Biochemist: The target is a polymerase nucleotidyl transferase domain-containing protein from Gordonia rhizosphera.

Target sequence: MTRTNFCPATTIDGVDEAQMTVTADTTRLRGALATHADEVAEALSAAGVVHAHLFGSVARGDASADSDIDIYVVFSDTTPGRILMTTGGLTERLRRITNVRVDVVDETLGDPRVLETARKDLIPLESILT

Starting minibinder: MSKEEKKEKLLELYIFGKRYFVDRMDKLKNRFEKNLDPNDEKDIEFFIEESQKYIEFFESMLKEAEEELEKI

Modelled complex:
């Protein structure tokens, strides 16, 4: 017999937790974006972002109180130094807009191991903003 | 925009870029400590290579900031 020590919880509670796929913190963090959707969209546009996605715990729905909003961005053609400055400025602006911790990762500077995992979780940011 | 306003904007961008760089380096260090096997040479090599990439980006940022300041 496989280990089913979580058997009552696994059968019913597992389904419940899967159907309640988002934690309360996920809802709070997604709401911080949605509440300020116009400002968030303007910040991304002003920074030259051509693609934006949520990833990580907020995208998966399992965020906790300590979680950041993780945003994956692709910029229009630019230089390494400008990527660093632009991503830094965007991060600070989004933190000010949403009043929560935001972590912005770009396609080229991001940690390849993080980006590989993030690509499995991607949700278009527009799906939360509309 | 006045020369002083241009310098203030440039300084702000540099400060945000520096803060982002420091944050990224700290995150890379923490991931290495928590998720990587210190006895695995591939994990050590990965940490070194990623650190070098961030250093190169930061050096590029400093060069761009210097060039922009000269234009002001």
């Amino acid at each position: 017999m496989t280990r089913t020590n979580f058997c009552p919880a696994t059968t019913i509670d597992g389904v419940d937790e899967a159907q309640m796929t988002v934690t309360a913190d996920t809802t709070r963090l997604r709401g911080a974006l949605a509440t300020h959707a116009d400002e968030v969209a303007e910040a991304l546009s002003a920074a030259g972002v051509v693609h934006a996605h949520l990833f990580g715990s907020v995208a998966r729905g399992d965020a906790s109180a300590d979680s950041d909003i993780d945003i994956y961005v692709v910029f229009s053609d630019t230089t390494p130094g400008r990527i660093l400055m632009t991503t830094g400025g965007l991060t600070e602006r989004l933190r000010r807009i949403t009043n929560v911790r935001v972590d912005v990762v770009d396609e080229t500077l991001g940690d390849p191991r993080v980006l590989e995992t993030a690509r499995k979780d991607l949700i278009p940011l527009e799906s939360i903003l509309t | 925009m006045s020369k002083e306003e241009k310098k203030e904007k440039l300084l702000e961008l540099y400060i945000f870029g520096k803060r982002y760089f420091v944050d990224r380096m700290d995150k890379l260090k923490n991931r290495f400590e928590k998720n990587l096997d210190p006895n695995d040479e591939k994990d050590i090599e990965f940490f070194i290579e990623e650190s070098q990439k961030y250093i190169e980006f930061f050096e590029s940022m400093l060069k761009e900031a210097e060039e922009e300041l000269e234009k002001i």

Structural biologist: All structures and binding outcomes here are computed, not measured.

Biochemist: What comes of F to H at position 46 with Y to I at position 54, both in the binder's second helix?

Structural biologist: The modelled interaction gets much weaker, so the starting design remains the incumbent. F46 lies against the target's P112 and R113, while Y54 touches target L109 and hydrogen-bonds to its backbone. The variant cannot be placed reliably, and this pair alone doesn't show which change is responsible.

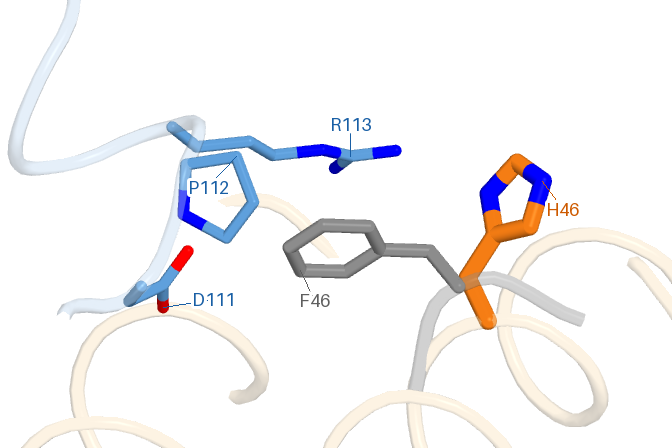
F to H at position 46, overlaid on the earlier pose near target D111, P112 and R113, with the old side chain gray, the new one orange and target residues blue. In every panel, a dashed line is a polar contact in that particular model; the text counts only contacts that most of the models share.

Biochemist: And L to E at position 13, in the first helix?

Structural biologist: That makes the modelled interaction much stronger, and the variant becomes the incumbent. Leucine only grazes the target's M85. Glutamate rests against it and forms a salt bridge with target R82. Pairing opposite charges probably explains the gain, even though a few contacts elsewhere disappear.

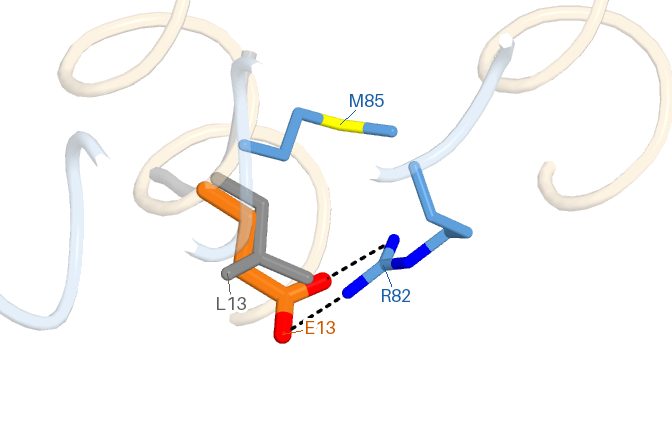
L to E at position 13, with target R82 and M85.

Biochemist: What about R to A at position 19, in the first helix, plus F to N at position 46?

Structural biologist: The modelled interaction holds about level, and neither change is kept. Alanine gives up a salt bridge to target E92, and asparagine hardly reaches target R113. Binder K53 gains a hydrogen bond to the target's T108 backbone, which may compensate, or the lost contacts may matter little.

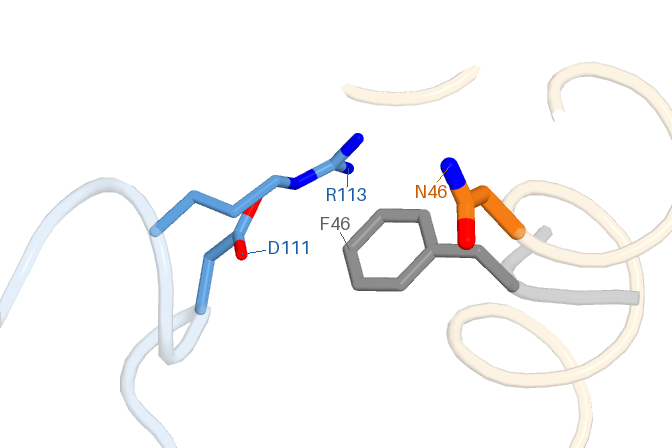
F to N at position 46, with target D111 and R113.

Biochemist: How does F to H at position 46 do alone?

Structural biologist: Predicted strength is essentially unchanged, so the incumbent stays. Histidine still leans on target R113 and adds a hydrogen bond to target D111. That suggests the earlier collapse involves losing binder Y54, although the background now differs at position 13.

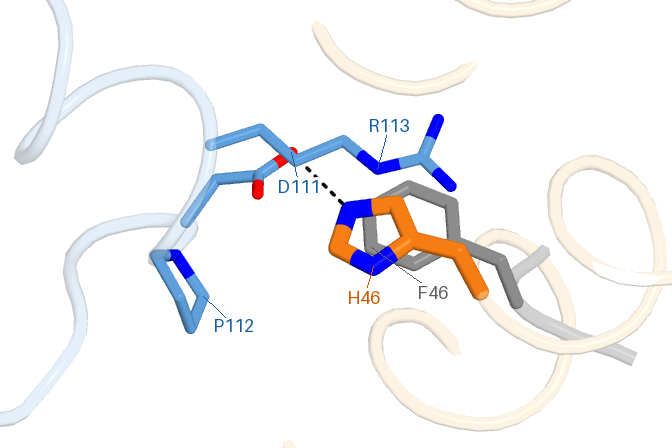
F to H at position 46, with target D111, P112 and R113.

Biochemist: What does F to K at position 16, in the first helix, do?

Structural biologist: It weakens the modelled interaction and is dropped. Phenylalanine covers the target's G88, G89 and E92. Lysine leaves G88 and brings a positive charge near target R96, so repulsion is a plausible cause.

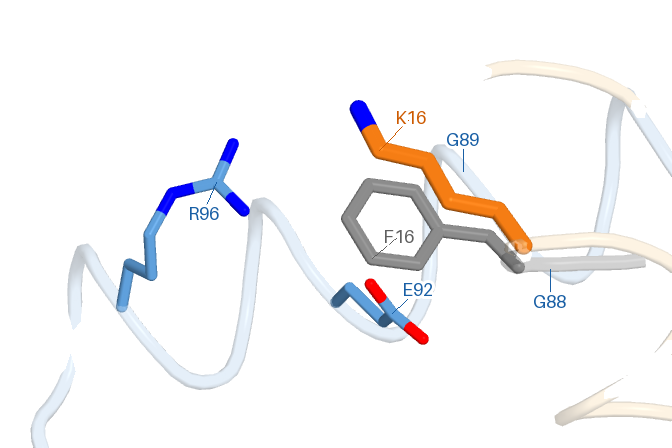
F to K at position 16, with target G88, G89, E92 and R96.

Biochemist: And E to Q at position 50, in the second helix?

Structural biologist: The modelled interaction gets stronger, giving a new incumbent. Glutamate sits near the target's D111, another negative charge. Glutamine is similar in size but neutral, and just brushes the target loop from L109 to P112, so relief of repulsion seems likely. Elsewhere, binder F21 regains contact with target L84, and binder K53 hydrogen-bonds to the target's T108 backbone.

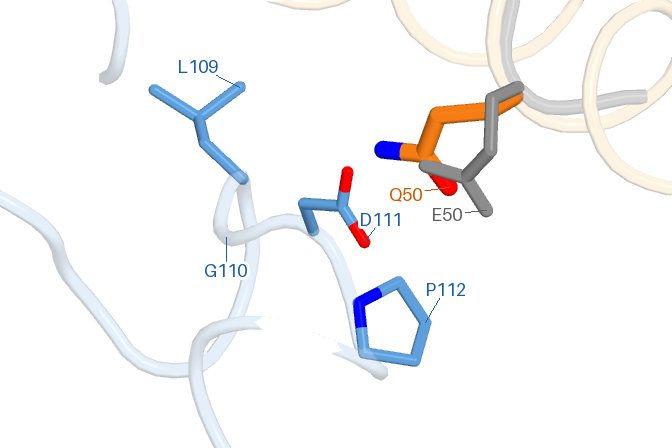
E to Q at position 50, with target L109, G110, D111 and P112.

Biochemist: What follows from F to D at position 46 with M to Y at position 61, both in the second helix?

Structural biologist: A much weaker modelled interaction, so both are discarded. Aspartate trades packing against target P112 and R113 for a salt bridge to R113, which now also lies near the binder's positive R31. Tyrosine keeps methionine's contacts with target L84 and M85 and adds G81, but binder F57 loses L84. Crowding or repulsion could contribute; the two changes can't be separated.

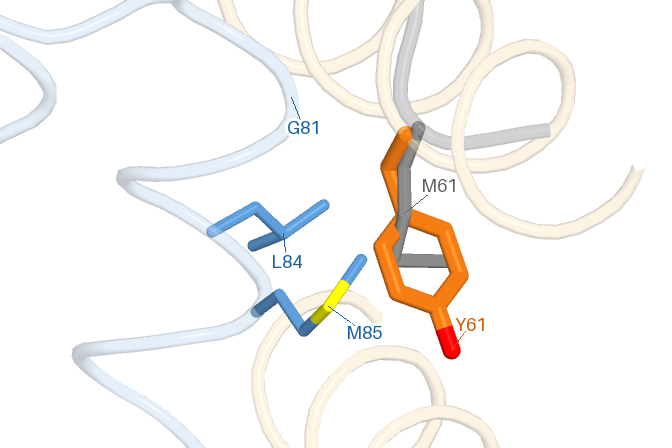
M to Y at position 61, with target G81, L84 and M85.

Biochemist: And M to L at position 61?

Structural biologist: The modelled interaction weakens, and methionine stays. Both residues touch target L84 and M85, so the direct contacts don't explain it. Branched leucine may fit less well than flexible methionine and shift the helix: binder K53 loses its hydrogen bond to target G110 and binder E64 its packing against target R82, though other hydrogen bonds form.

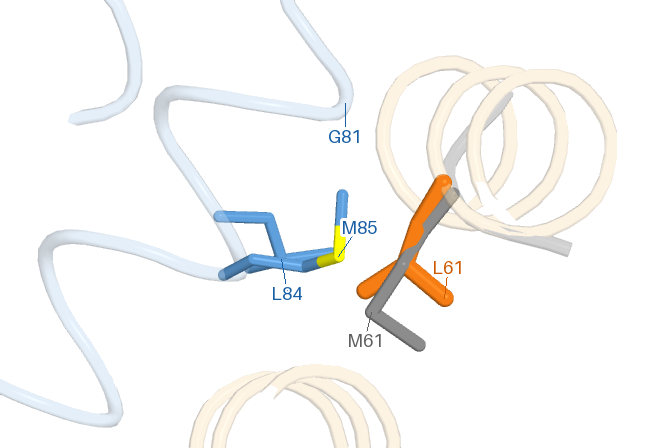
M to L at position 61, with target G81, L84 and M85.

Biochemist: How about G to D at position 17, in the first helix?

Structural biologist: The modelled interaction becomes far weaker, so glycine is retained. It lies just within reach of the target's L84 and M85, and the variant has no dependable placement. Presumably a larger, charged residue is hard to accommodate beside that hydrophobic patch.

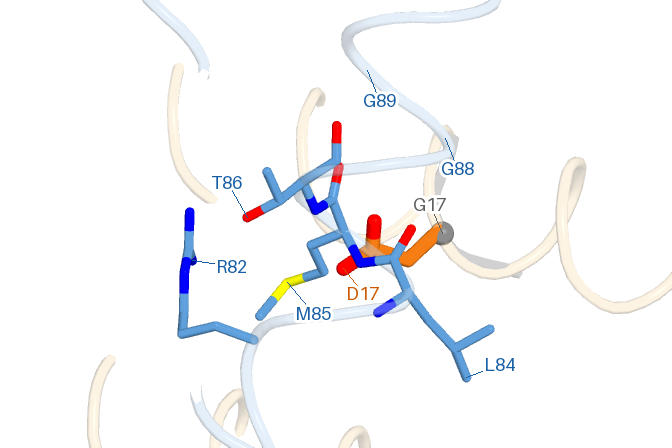
G to D at position 17, overlaid on the earlier pose near target R82, L84, M85 and G88.

Biochemist: What happens with Y to R at position 20, a turn further along?

Structural biologist: The predicted interaction is weaker, and the incumbent stands. Tyrosine nestles against the target's L84, T87, G88 and L109 and hydrogen-bonds to its V104 backbone. Arginine keeps that bond, adding one to T87 and a salt bridge to target D103, but no longer packs against T87 or L109. The polar gains apparently don't replace the ring's fit.

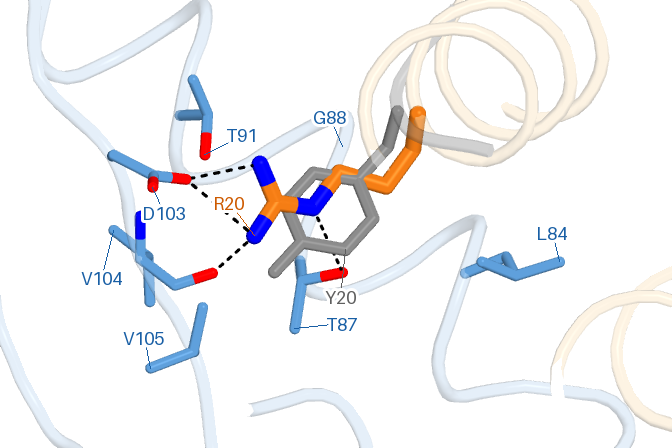
Y to R at position 20, with target L84, T87, G88, D103 and V104.

Biochemist: And R to K at position 19 with R to H at position 24, in that same helix?

Structural biologist: Together they weaken the modelled interaction greatly, and neither carries forward. Lysine preserves the salt bridge to target E92 but sits near the target's positive R95. Histidine replaces a salt bridge to target D103 with a hydrogen bond, while binder K27 picks up a bridge there. Either change could be costly, though the earlier tolerance of alanine at 19 makes me suspect position 24.

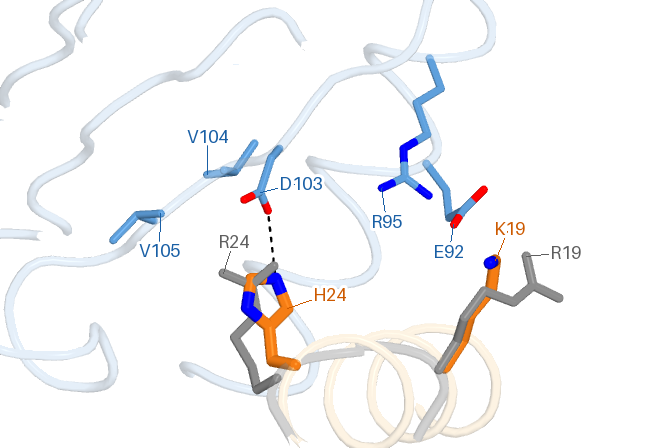
R to K at position 19 and R to H at position 24, with target E92, R95 and D103.

Biochemist: What about F to H at position 46 with S to A at position 60, in the second helix?

Structural biologist: The modelled interaction strengthens, and both changes enter the incumbent. Histidine loses target P112, keeps R113 and hydrogen-bonds to D111. Alanine touches target P80 as serine does, but is less polar and generally favors helices. Binder K27 also gains a salt bridge to target D103. Histidine alone makes little difference in the earlier design with E50, so neither change clearly earns the credit here.

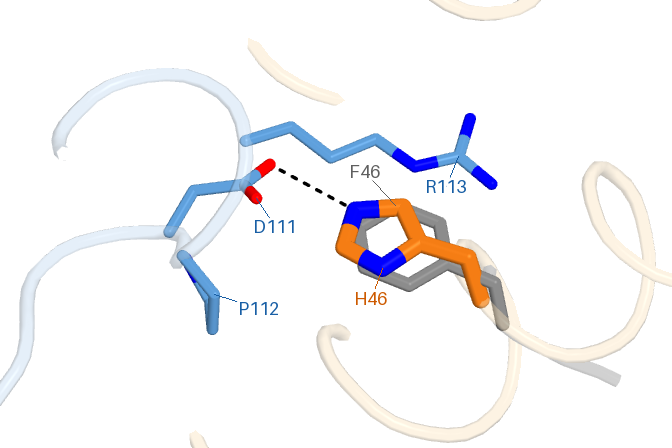
F to H at position 46, with target D111, P112 and R113.

Biochemist: And K to Y at position 27 with D to W at position 43, one in each helix?

Structural biologist: The modelled interaction is much weaker, leaving the incumbent in place. Binder K27 pairs with target D103, and binder D43 with target R113. Bulky neutral rings can't form those salt bridges, a possible cause, but the variant has no trustworthy pose to examine.

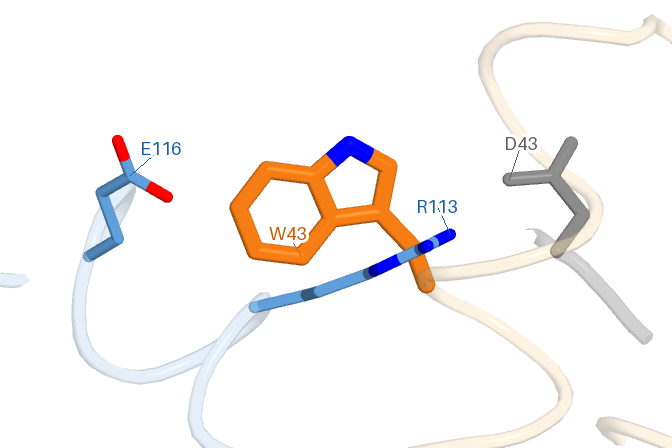
D to W at position 43, overlaid on the earlier pose near target R113 and E116.

Biochemist: How does F to D at position 16 fare?

Structural biologist: Modelled strength stays about the same, so phenylalanine remains. Aspartate touches the same target residues, G88, G89 and E92. The ring therefore seems dispensable, and lysine's penalty more likely reflects its positive charge or length.

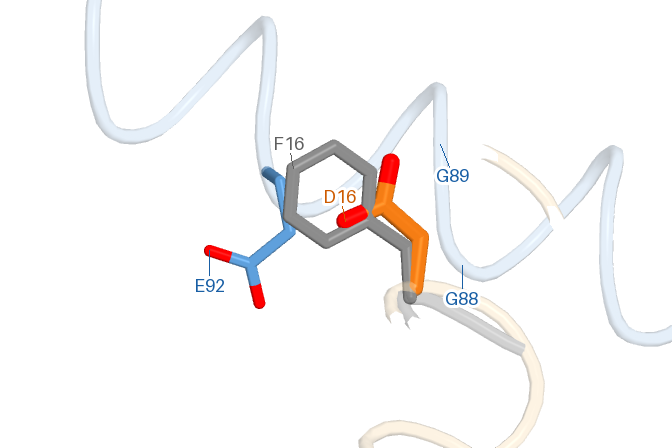
F to D at position 16, with target G88, G89 and E92.

Biochemist: And H to Y at position 46?

Structural biologist: There is little shift in the modelled interaction, and histidine is kept. Tyrosine likewise hydrogen-bonds to target D111 and lies against R113, so either polar ring appears to serve. Its extra packing against D111 brings no evident benefit.

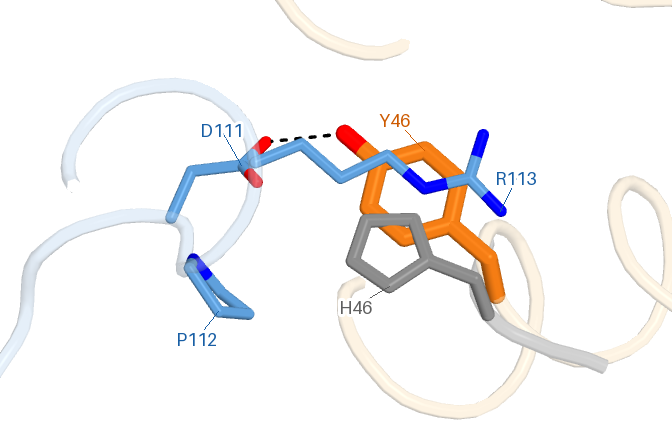
H to Y at position 46, with target D111, P112 and R113.

Biochemist: What about R to Y at position 31, in the first helix?

Structural biologist: The modelled interaction is comparable, and the incumbent stays. Tyrosine loses arginine's salt bridge to target D111, keeps contact with V114 and adds R113. New packing may offset the lost charge pair.

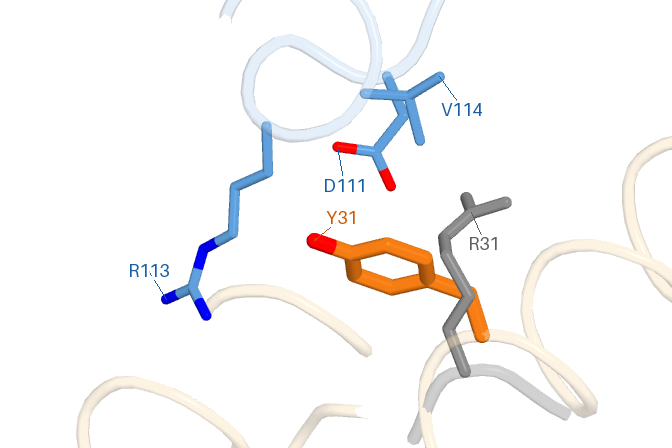
R to Y at position 31, with target D111, R113 and V114.

Biochemist: Which design is best overall?

Structural biologist: The one combining L to E at position 13, F to H at position 46, E to Q at position 50 and S to A at position 60. Its interface is confidently predicted, and its modelled interaction is much stronger than the starting design's.

Its sequence: MSKEEKKEKLLEEYIFGKRYFVDRMDKLKNRFEKNLDPNDEKDIEHFIEQSQKYIEFFEAMLKEAEEELEKI

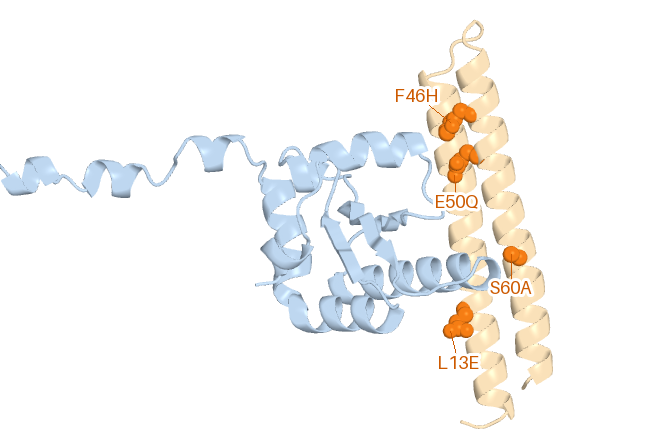
The whole final complex, with the target pale blue, the binder pale orange and side chains that differ from the start as orange spheres.

Biochemist: So what does this target want from a binder?

Structural biologist: The predictions favor a close hydrophobic fit surrounded by matched charges. Binder Y20, F21, F57, F58 and M61 gather around target L84, with tyrosine preferred to arginine at 20, methionine to leucine at 61, and glycine to aspartate at nearby 17. Small alanine at 60 suits target P80.

Around that center, they favor glutamate at 13 facing target R82 and neutral glutamine at 50 beside target D111. Binder R24 and K27 facing target D103, D43 facing target R113, and the binder's Y54 all look worth keeping, though that evidence comes from paired changes. Position 31 accepts arginine or tyrosine, and 46 several rings.

The predictions argue against lysine at 16, a negative charge at 17 or 50, and assuming that an extra salt bridge will repay lost packing.